Interviewer: A tyrosine sits in a loop of our target, small ribosomal subunit protein bS6 from the Patescibacteria group, and a 90-residue minibinder gathers around it.

The target sequence is MIYSQSDMKYELITVLPGDTTPAKKKSATAKIEKIVNILEGKIDKVNDWGKKELAYPIKKNNSGVFLIFDLELSAKAAKELLSKLRIEEELIRHLLIKQR

The starting binder is MTKEERIKKLAKKYGLSVEVATLIAENFLYGNFYIEYDDEDGEDSIRIYFIPDEEGLKKYPEYAGKSIKAPDKLPKAVLAFILAFADKNQ

The predicted pose of the binder on its target:
């Protein structure tokens, strides 16, 4: 497979509340995958790092479920992904990191 | 170990400046991030965009709508640092 010259590699870290059920985790994963597909991005890998106890609470959560997405996106797609993630109420955090 | 001491330890482990690590750690607790590689001036760096949540906006109103250029060249080091910082067992 040959990548588009405009696409870059990104890592998306998402954190769900630690009490997230397996069904809600699957739904959140599927929603993020759908957004990436609509934006014509590519999902290289989804890394389920599982539930971690948080050293410091986030939005009063003492644990979080960490999902890490390896993505290929255009710059436009990355900006739109950020906009869509800001309104995703099931996420307690998201971080998008453009790789070199 | 205090939060500040833990930040310094992890920054050293992952090769981040203490200034950048502190910014990321404090703001991760109160908001979301977009981080990109930036070589516009011929020097490799990262640019960090902080998007505070409600609590973060109250605590750090000065960061709302701002981005910061930092001399760190390793976006993967930021990922590793955040994951370690967040994990109670690290």
């Amino acid at each position: 497979m040959i990548y588009s010259q405009s696409d870059m590699k990104y890592e998306l870290i998402t954190v769900l509340p630690g009490d997230t059920t397996p069904a809600k985790k699957k739904s959140a994963t599927a929603k993020i995958e759908k957004i990436v597909n609509i934006l014509e991005g590519k999902i290289d890998k989804v890394n389920d790092w599982g539930k971690k106890e948080l050293a410091y609470p986030i939005k009063k959560n003492n644990s979080g479920v960490f999902l890490i997405f390896d993505l290929e996106l255009s710059a436009k797609a990355a900006k739109e992904l950020l906009s869509k993630l800001r309104i995703e109420e099931e996420l307690i955090r998201h971080l998008l990191i453009k790789q070199r | 170990m205090t939060k500040e001491e833990r930040i310094k330890k992890l920054a050293k482990k992952y090769g981040l400046s203490v200034e950048v690590a502190t910014l990321i750690a404090e703001n991760f607790l109160y908001g979301n991030f977009y981080i990109e590689y930036d070589d516009e001036d011929g020097e490799d760096s990262i640019r960090i965009y902080f998007i505070p949540d409600e609590e973060g906006l109250k605590k750090y109103p000065e960061y709302a709508g701002k981005s910061i250029k930092a001399p760190d060249k390793l976006p993967k080091a930021v990922l590793a640092f955040i994951l370690a910082f967040a994990d109670k067992n690290q």

How do they meet?

Designer: Binder helices surround that tyrosine, target Y56, while the binder's first strand pairs with the target strand running from H94 to K98. All structures and binding effects here are computational predictions, with no measurements behind them. Each design mutates the baseline, the best binder so far, and only an improvement replaces it.

Interviewer: Is K3→R/I51→N expected to enhance or reduce affinity?

Designer: It is expected to enhance it, and becomes the baseline. R3, in the first helix, lies against target Y56 as lysine did, while N51 largely gives up isoleucine's contact with target R86. Arginine's flat tip may suit the ring, but either mutation could be responsible.

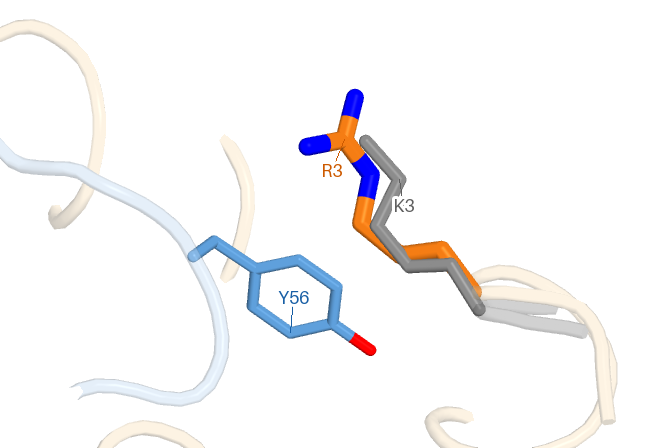
K3→R beside target Y56, with the old side chain gray, the new one orange and target residues blue. In every panel, a dashed line is a polar contact in that particular model; some don't hold up in repeat predictions, and the text doesn't count them.

Interviewer: Would you expect Y37→H/F85→N to destabilise the complex?

Designer: Yes, it is likely destabilised. H37, on the first strand, still contacts target R100 but lacks tyrosine's hydrogen bond to it. In the last helix, small, polar N85 hardly reaches target Y56. Either loss could matter.

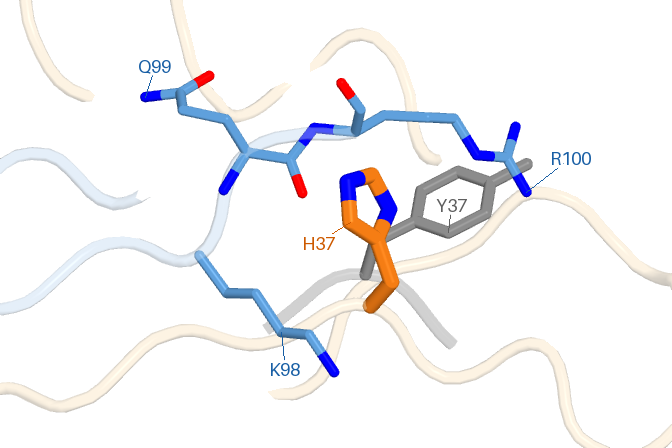
Y37→H with target K98, Q99 and R100.

Interviewer: Should G31→W/K88→L be considered a gain-of-binding variant?

Designer: No, it is predicted to lose heavily. Both positions keep their backbone hydrogen bonds, to target R93 and E53 respectively, but binder contacts with target Y56 and F66 slip elsewhere. Tryptophan may strain a position shaped for glycine.

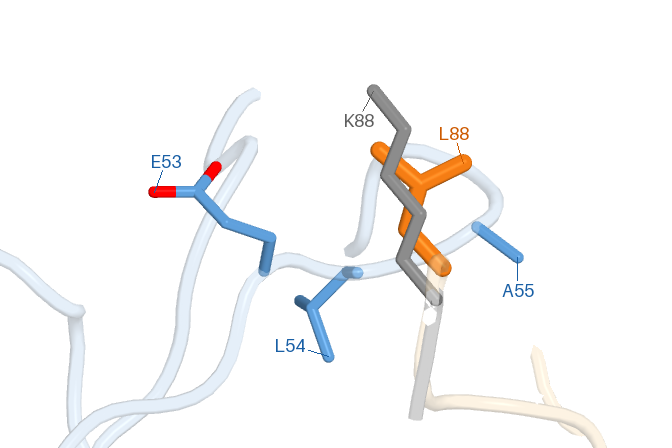
K88→L with target E53, L54 and A55.

Interviewer: Does R6→W/I82→T leave affinity intact?

Designer: No, predicted affinity drops sharply. R6 hydrogen-bonded to target Y56, and I82 rested on target L95. The new complex cannot be placed reliably, so contacts offer no explanation.

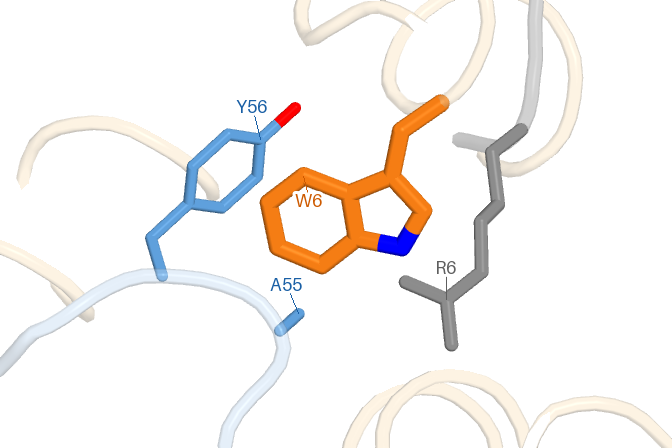
R6→W near target A55 and Y56.

Interviewer: Should I expect P75→T/L79→E to boost binding?

Designer: No, expect about the same, so the baseline stays. T75 loses proline's contact with target Q99. E79 still rests on target I13 and adds I97, perhaps offsetting an unfavorable charge beside target E11.

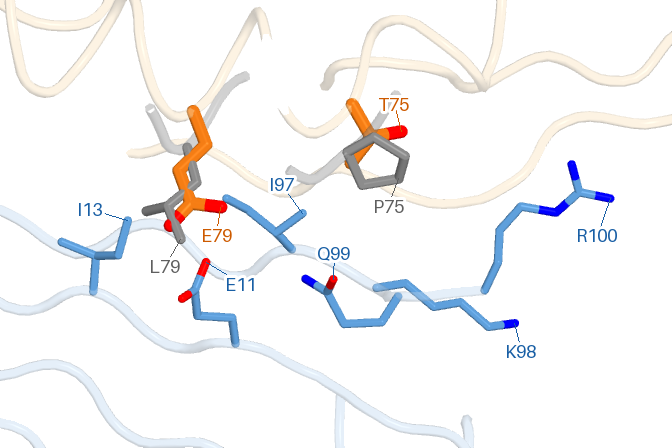
P75→T/L79→E with target E11, I13, I97 and Q99.

Interviewer: Where does F33→S/D87→T stand relative to the baseline?

Designer: Ahead in the predictions, so both carry forward. S33 gives up phenylalanine's contact with target L95, but its backbone pairs with target H94 as well as L96. T87 trades a salt bridge to target K52 for packing against K52 and F66. A smaller residue at 33 may let the strands settle closer.

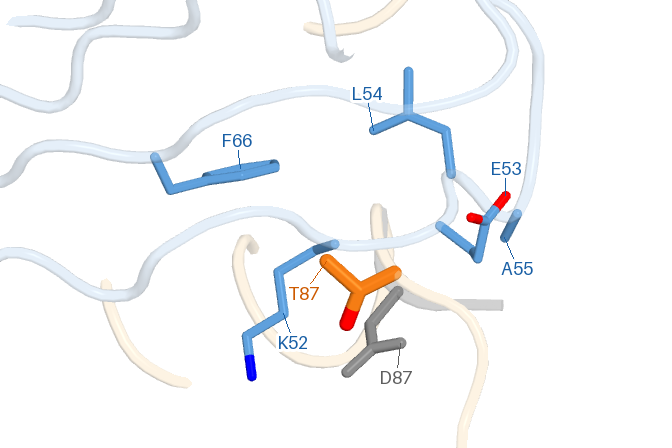
D87→T with target K52 and F66.

Interviewer: Is E36→D/Y37→K/N51→L expected to raise or lower affinity?

Designer: To lower it greatly, by prediction. D36 gains a salt bridge to target K98, but K37 puts a positive charge beside target R100, a plausible penalty. L51, like asparagine, only grazes target R86.

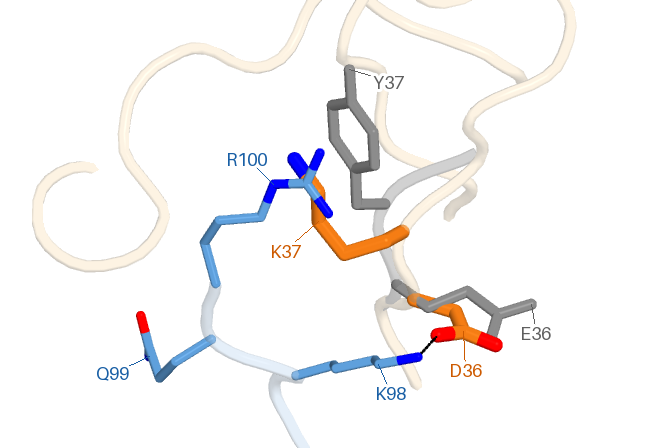
E36→D/Y37→K with target K98 and R100.

Interviewer: Would N32→G/T87→D destabilise the complex?

Designer: Yes, that is likely. Glycine loses asparagine's hydrogen bond to the target H94 backbone, and neighboring backbone bonds to target R93 and H94 disappear, suggesting a frayed strand pairing. D87 loses the packing on target F66 without recovering its salt bridge.

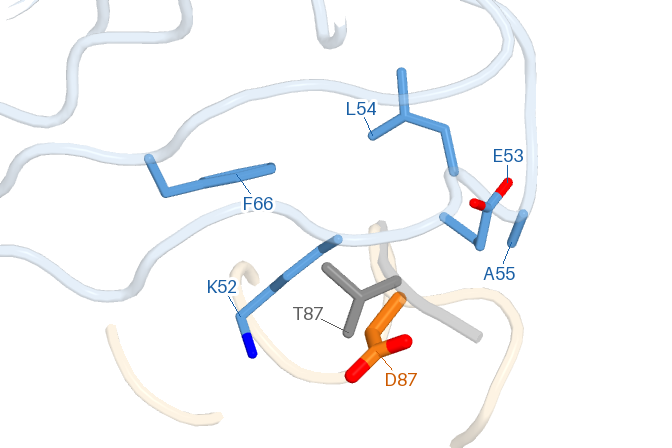
T87→D with target K52, E53, A55 and F66.

Interviewer: Does N32→F/I35→L count as gaining binding?

Designer: No, the computed loss is large. L35 keeps isoleucine's contacts, but F32 cannot hydrogen-bond to target H94 through its side chain, and binder S33 again loses its bond there. That points toward position 32 without isolating it.

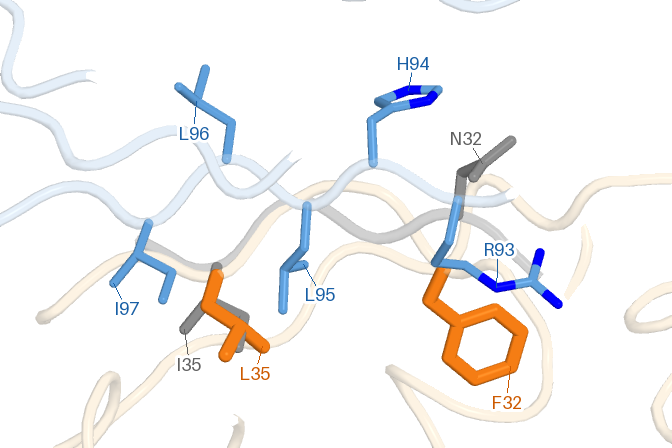
N32→F/I35→L along target H94, L95 and L96.

Interviewer: Is affinity unchanged by L16→I/I82→V/T87→V?

Designer: No, predicted affinity increases, making this the baseline. Position 16 has no steady target contact, V82 still rests on target I13 and L95, and V87 on target K52 and F66. Swapping threonine's hydroxyl for a methyl may suit that aromatic neighbor, though the contacts barely change.

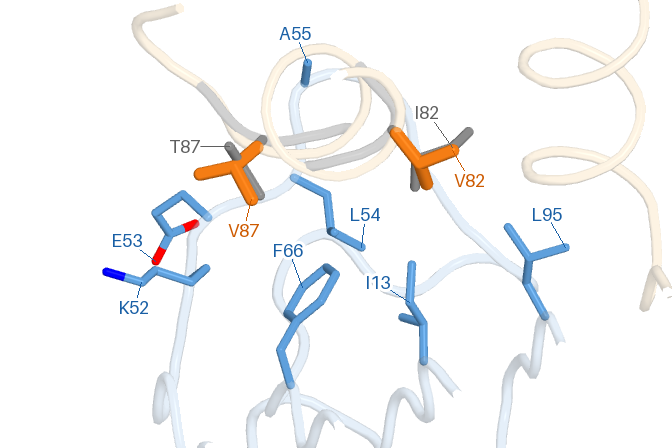
I82→V/T87→V with target I13, K52, F66 and L95.

Interviewer: Should F28→G/S33→A/D53→Y boost binding?

Designer: No, expect a steep decline. Glycine removes a ring that the second helix pressed against target I13, I58, R93 and L95. A33 loses the backbone bonds to target H94 and L96, and Y53 loses the salt bridge to target R93. Blame cannot be divided.

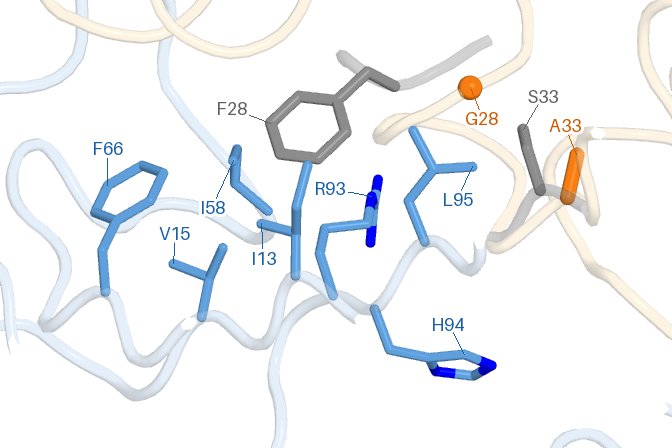
F28→G/S33→A with target I13, I58, R93, H94 and L95.

Interviewer: How does N51→M/F85→L compare with the baseline?

Designer: Roughly level in predicted binding, so it is not kept. M51 reaches target R86, which asparagine only grazed, and L85 takes over the contact with target Y56. Position 85 apparently need not be aromatic.

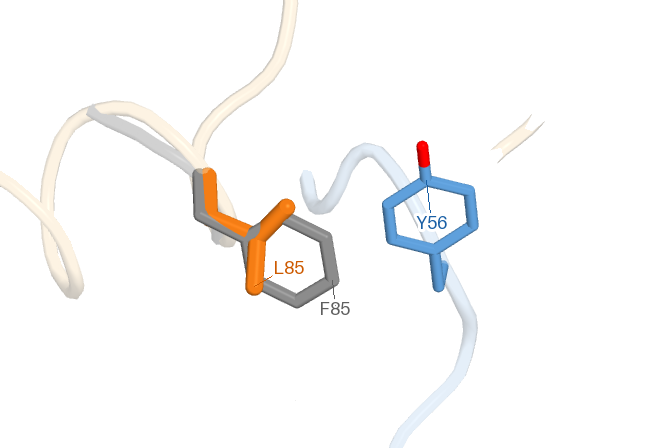
F85→L beside target Y56.

Interviewer: Is F28→V/L29→Y expected to strengthen or weaken binding?

Designer: It is expected to weaken it greatly. Y29 keeps leucine's contact with target Y56 and adds a hydrogen bond to its backbone, but V28 scarcely reaches target R93 and L95. Valine is probably too small to replace the ring.

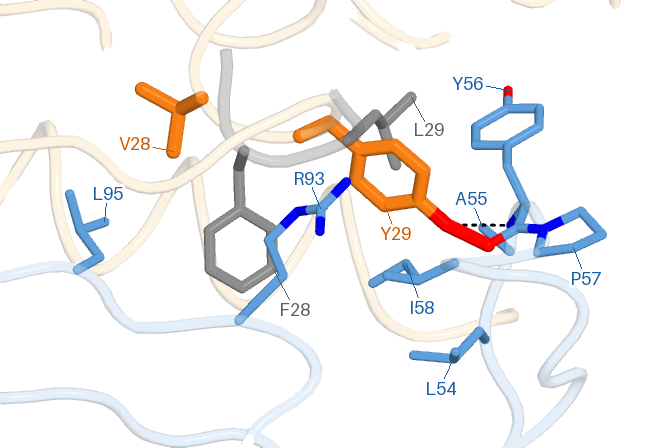
F28→V/L29→Y with target Y56, I58, R93 and L95.

Interviewer: Would you expect L29→I/D53→E to make the complex less stable?

Designer: Yes, likely much less. Yet I29 keeps leucine's contacts with target Y56 and R93, and binder E53 forms salt bridges to target K59 and R93, where aspartate bridged only R93. The contacts do not explain this loss.

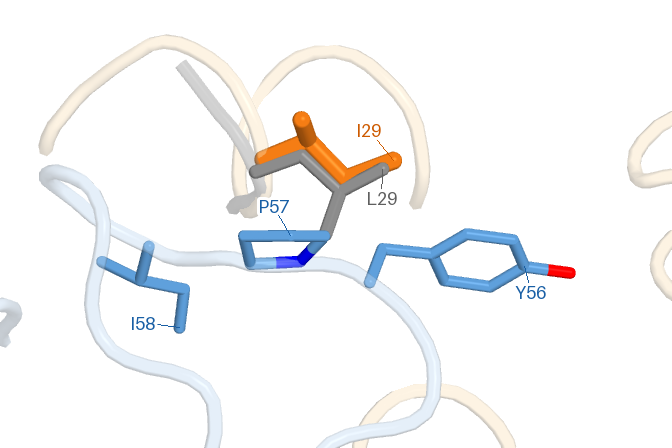
L29→I with target Y56, P57 and I58.

Interviewer: Is R6→F/N32→M a gain-of-binding variant?

Designer: No, a large loss is predicted. F6 still lies against target Y56. M32 moves onto target L95 and loses the bond to H94, while adjacent backbone bonds break. That pairing now looks dependent on asparagine.

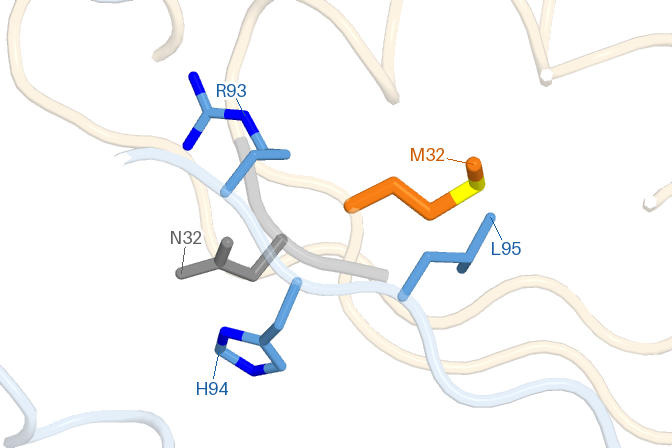
N32→M with target R93, H94 and L95.

Interviewer: Does R3→N/E36→R preserve affinity?

Designer: No, modelled affinity falls steeply. N3 loses hold of target Y56, as does binder R6. R36 leaves target K98 and sits near target K79, where like charges may repel.

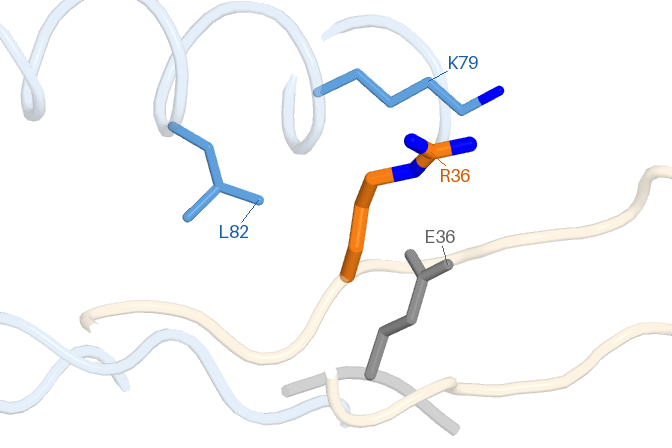
E36→R near target K79 and L82, with the old binder overlaid on the new pose.

Interviewer: Can I expect a boost from L29→I/F85→V?

Designer: No, expect little change, and the baseline stays. I29 retains its contacts, while V85 only brushes target Y56, so that contact seems dispensable. With isoleucine tolerated here, D53→E becomes the likelier cause of the earlier loss.

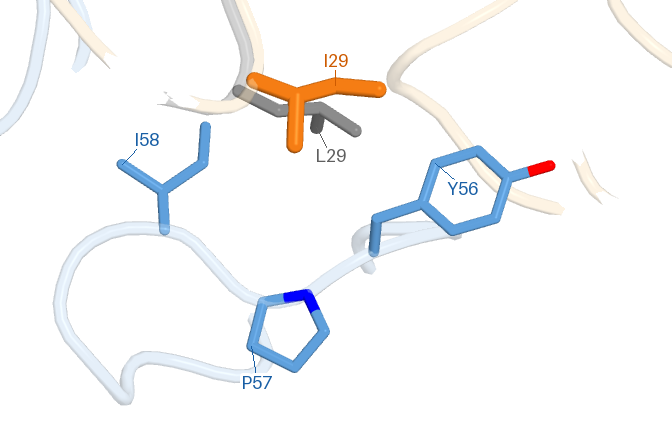
L29→I beside target Y56, P57 and I58.

Interviewer: Where does Y34→A/Y37→V/A86→V rank against the baseline?

Designer: Far behind, as computed. Y34 spanned target Y10, L82, L96 and K98, and of these alanine keeps only L82. V37 shifts from target R100 to I97, and binder D44 loses its salt bridge to R100. V86 keeps alanine's contacts, so the lost rings are the likelier cause.

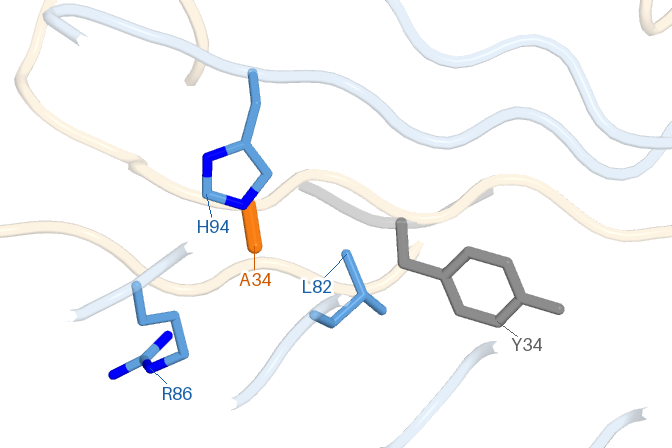
Y34→A with target L82, R86 and H94, the old binder overlaid on the new pose.

Interviewer: Is R3→H/S33→N expected to enhance or reduce affinity?

Designer: It is expected to reduce it sharply. H3 stays on target Y56 and adds a hydrogen bond, but N33 loses serine's backbone bond to target H94. Asparagine may crowd the paired strands.

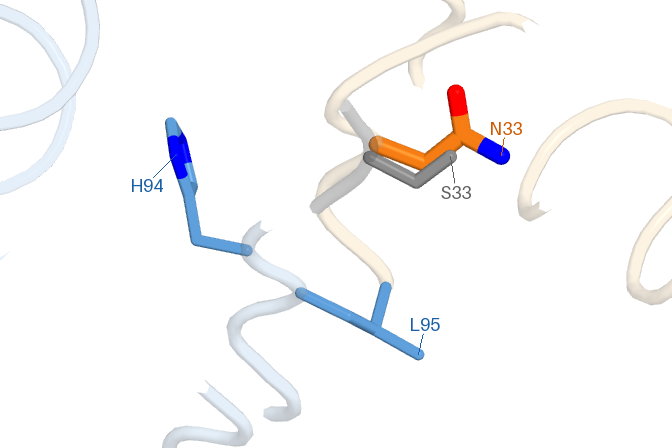
S33→N with target H94 and L95.

Interviewer: Which design is best overall?

Designer: The one carrying K3→R/L16→I/F33→S/I51→N/I82→V/D87→V, predicted to bind far better than the start, with a confidently modelled interface.

Its sequence is MTREERIKKLAKKYGISVEVATLIAENFLYGNSYIEYDDEDGEDSIRIYFNPDEEGLKKYPEYAGKSIKAPDKLPKAVLAFVLAFAVKNQ

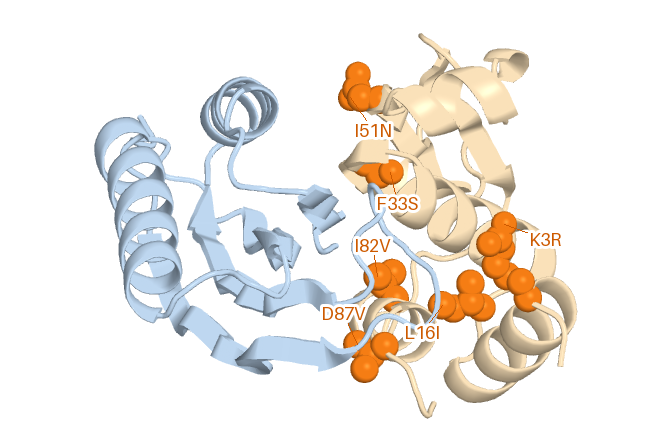
The final complex, target pale blue and binder pale orange, with side chains that differ from the start as orange spheres.

Interviewer: What does this target want from a binder?

Designer: The predictions favor an unbroken strand pairing with target H94, L96 and K98, supported by binder G31, N32 and S33. They favor rings at binder 28, against target I13, I58 and L95, and at 34 and 37, toward the strand's end. Binder R3, R6 and L29 surround target Y56, and binder D53 and D44 pair with target R93 and R100. Compact hydrophobic side chains suit binder 82 and 87, while 51 and 85 allow some latitude.

They argue against shrinking those rings, replacing N32, lengthening D53, or placing positive charge at 36 or 37 beside the target's basic residues. Because the mutations came in groups, these preferences remain inferences.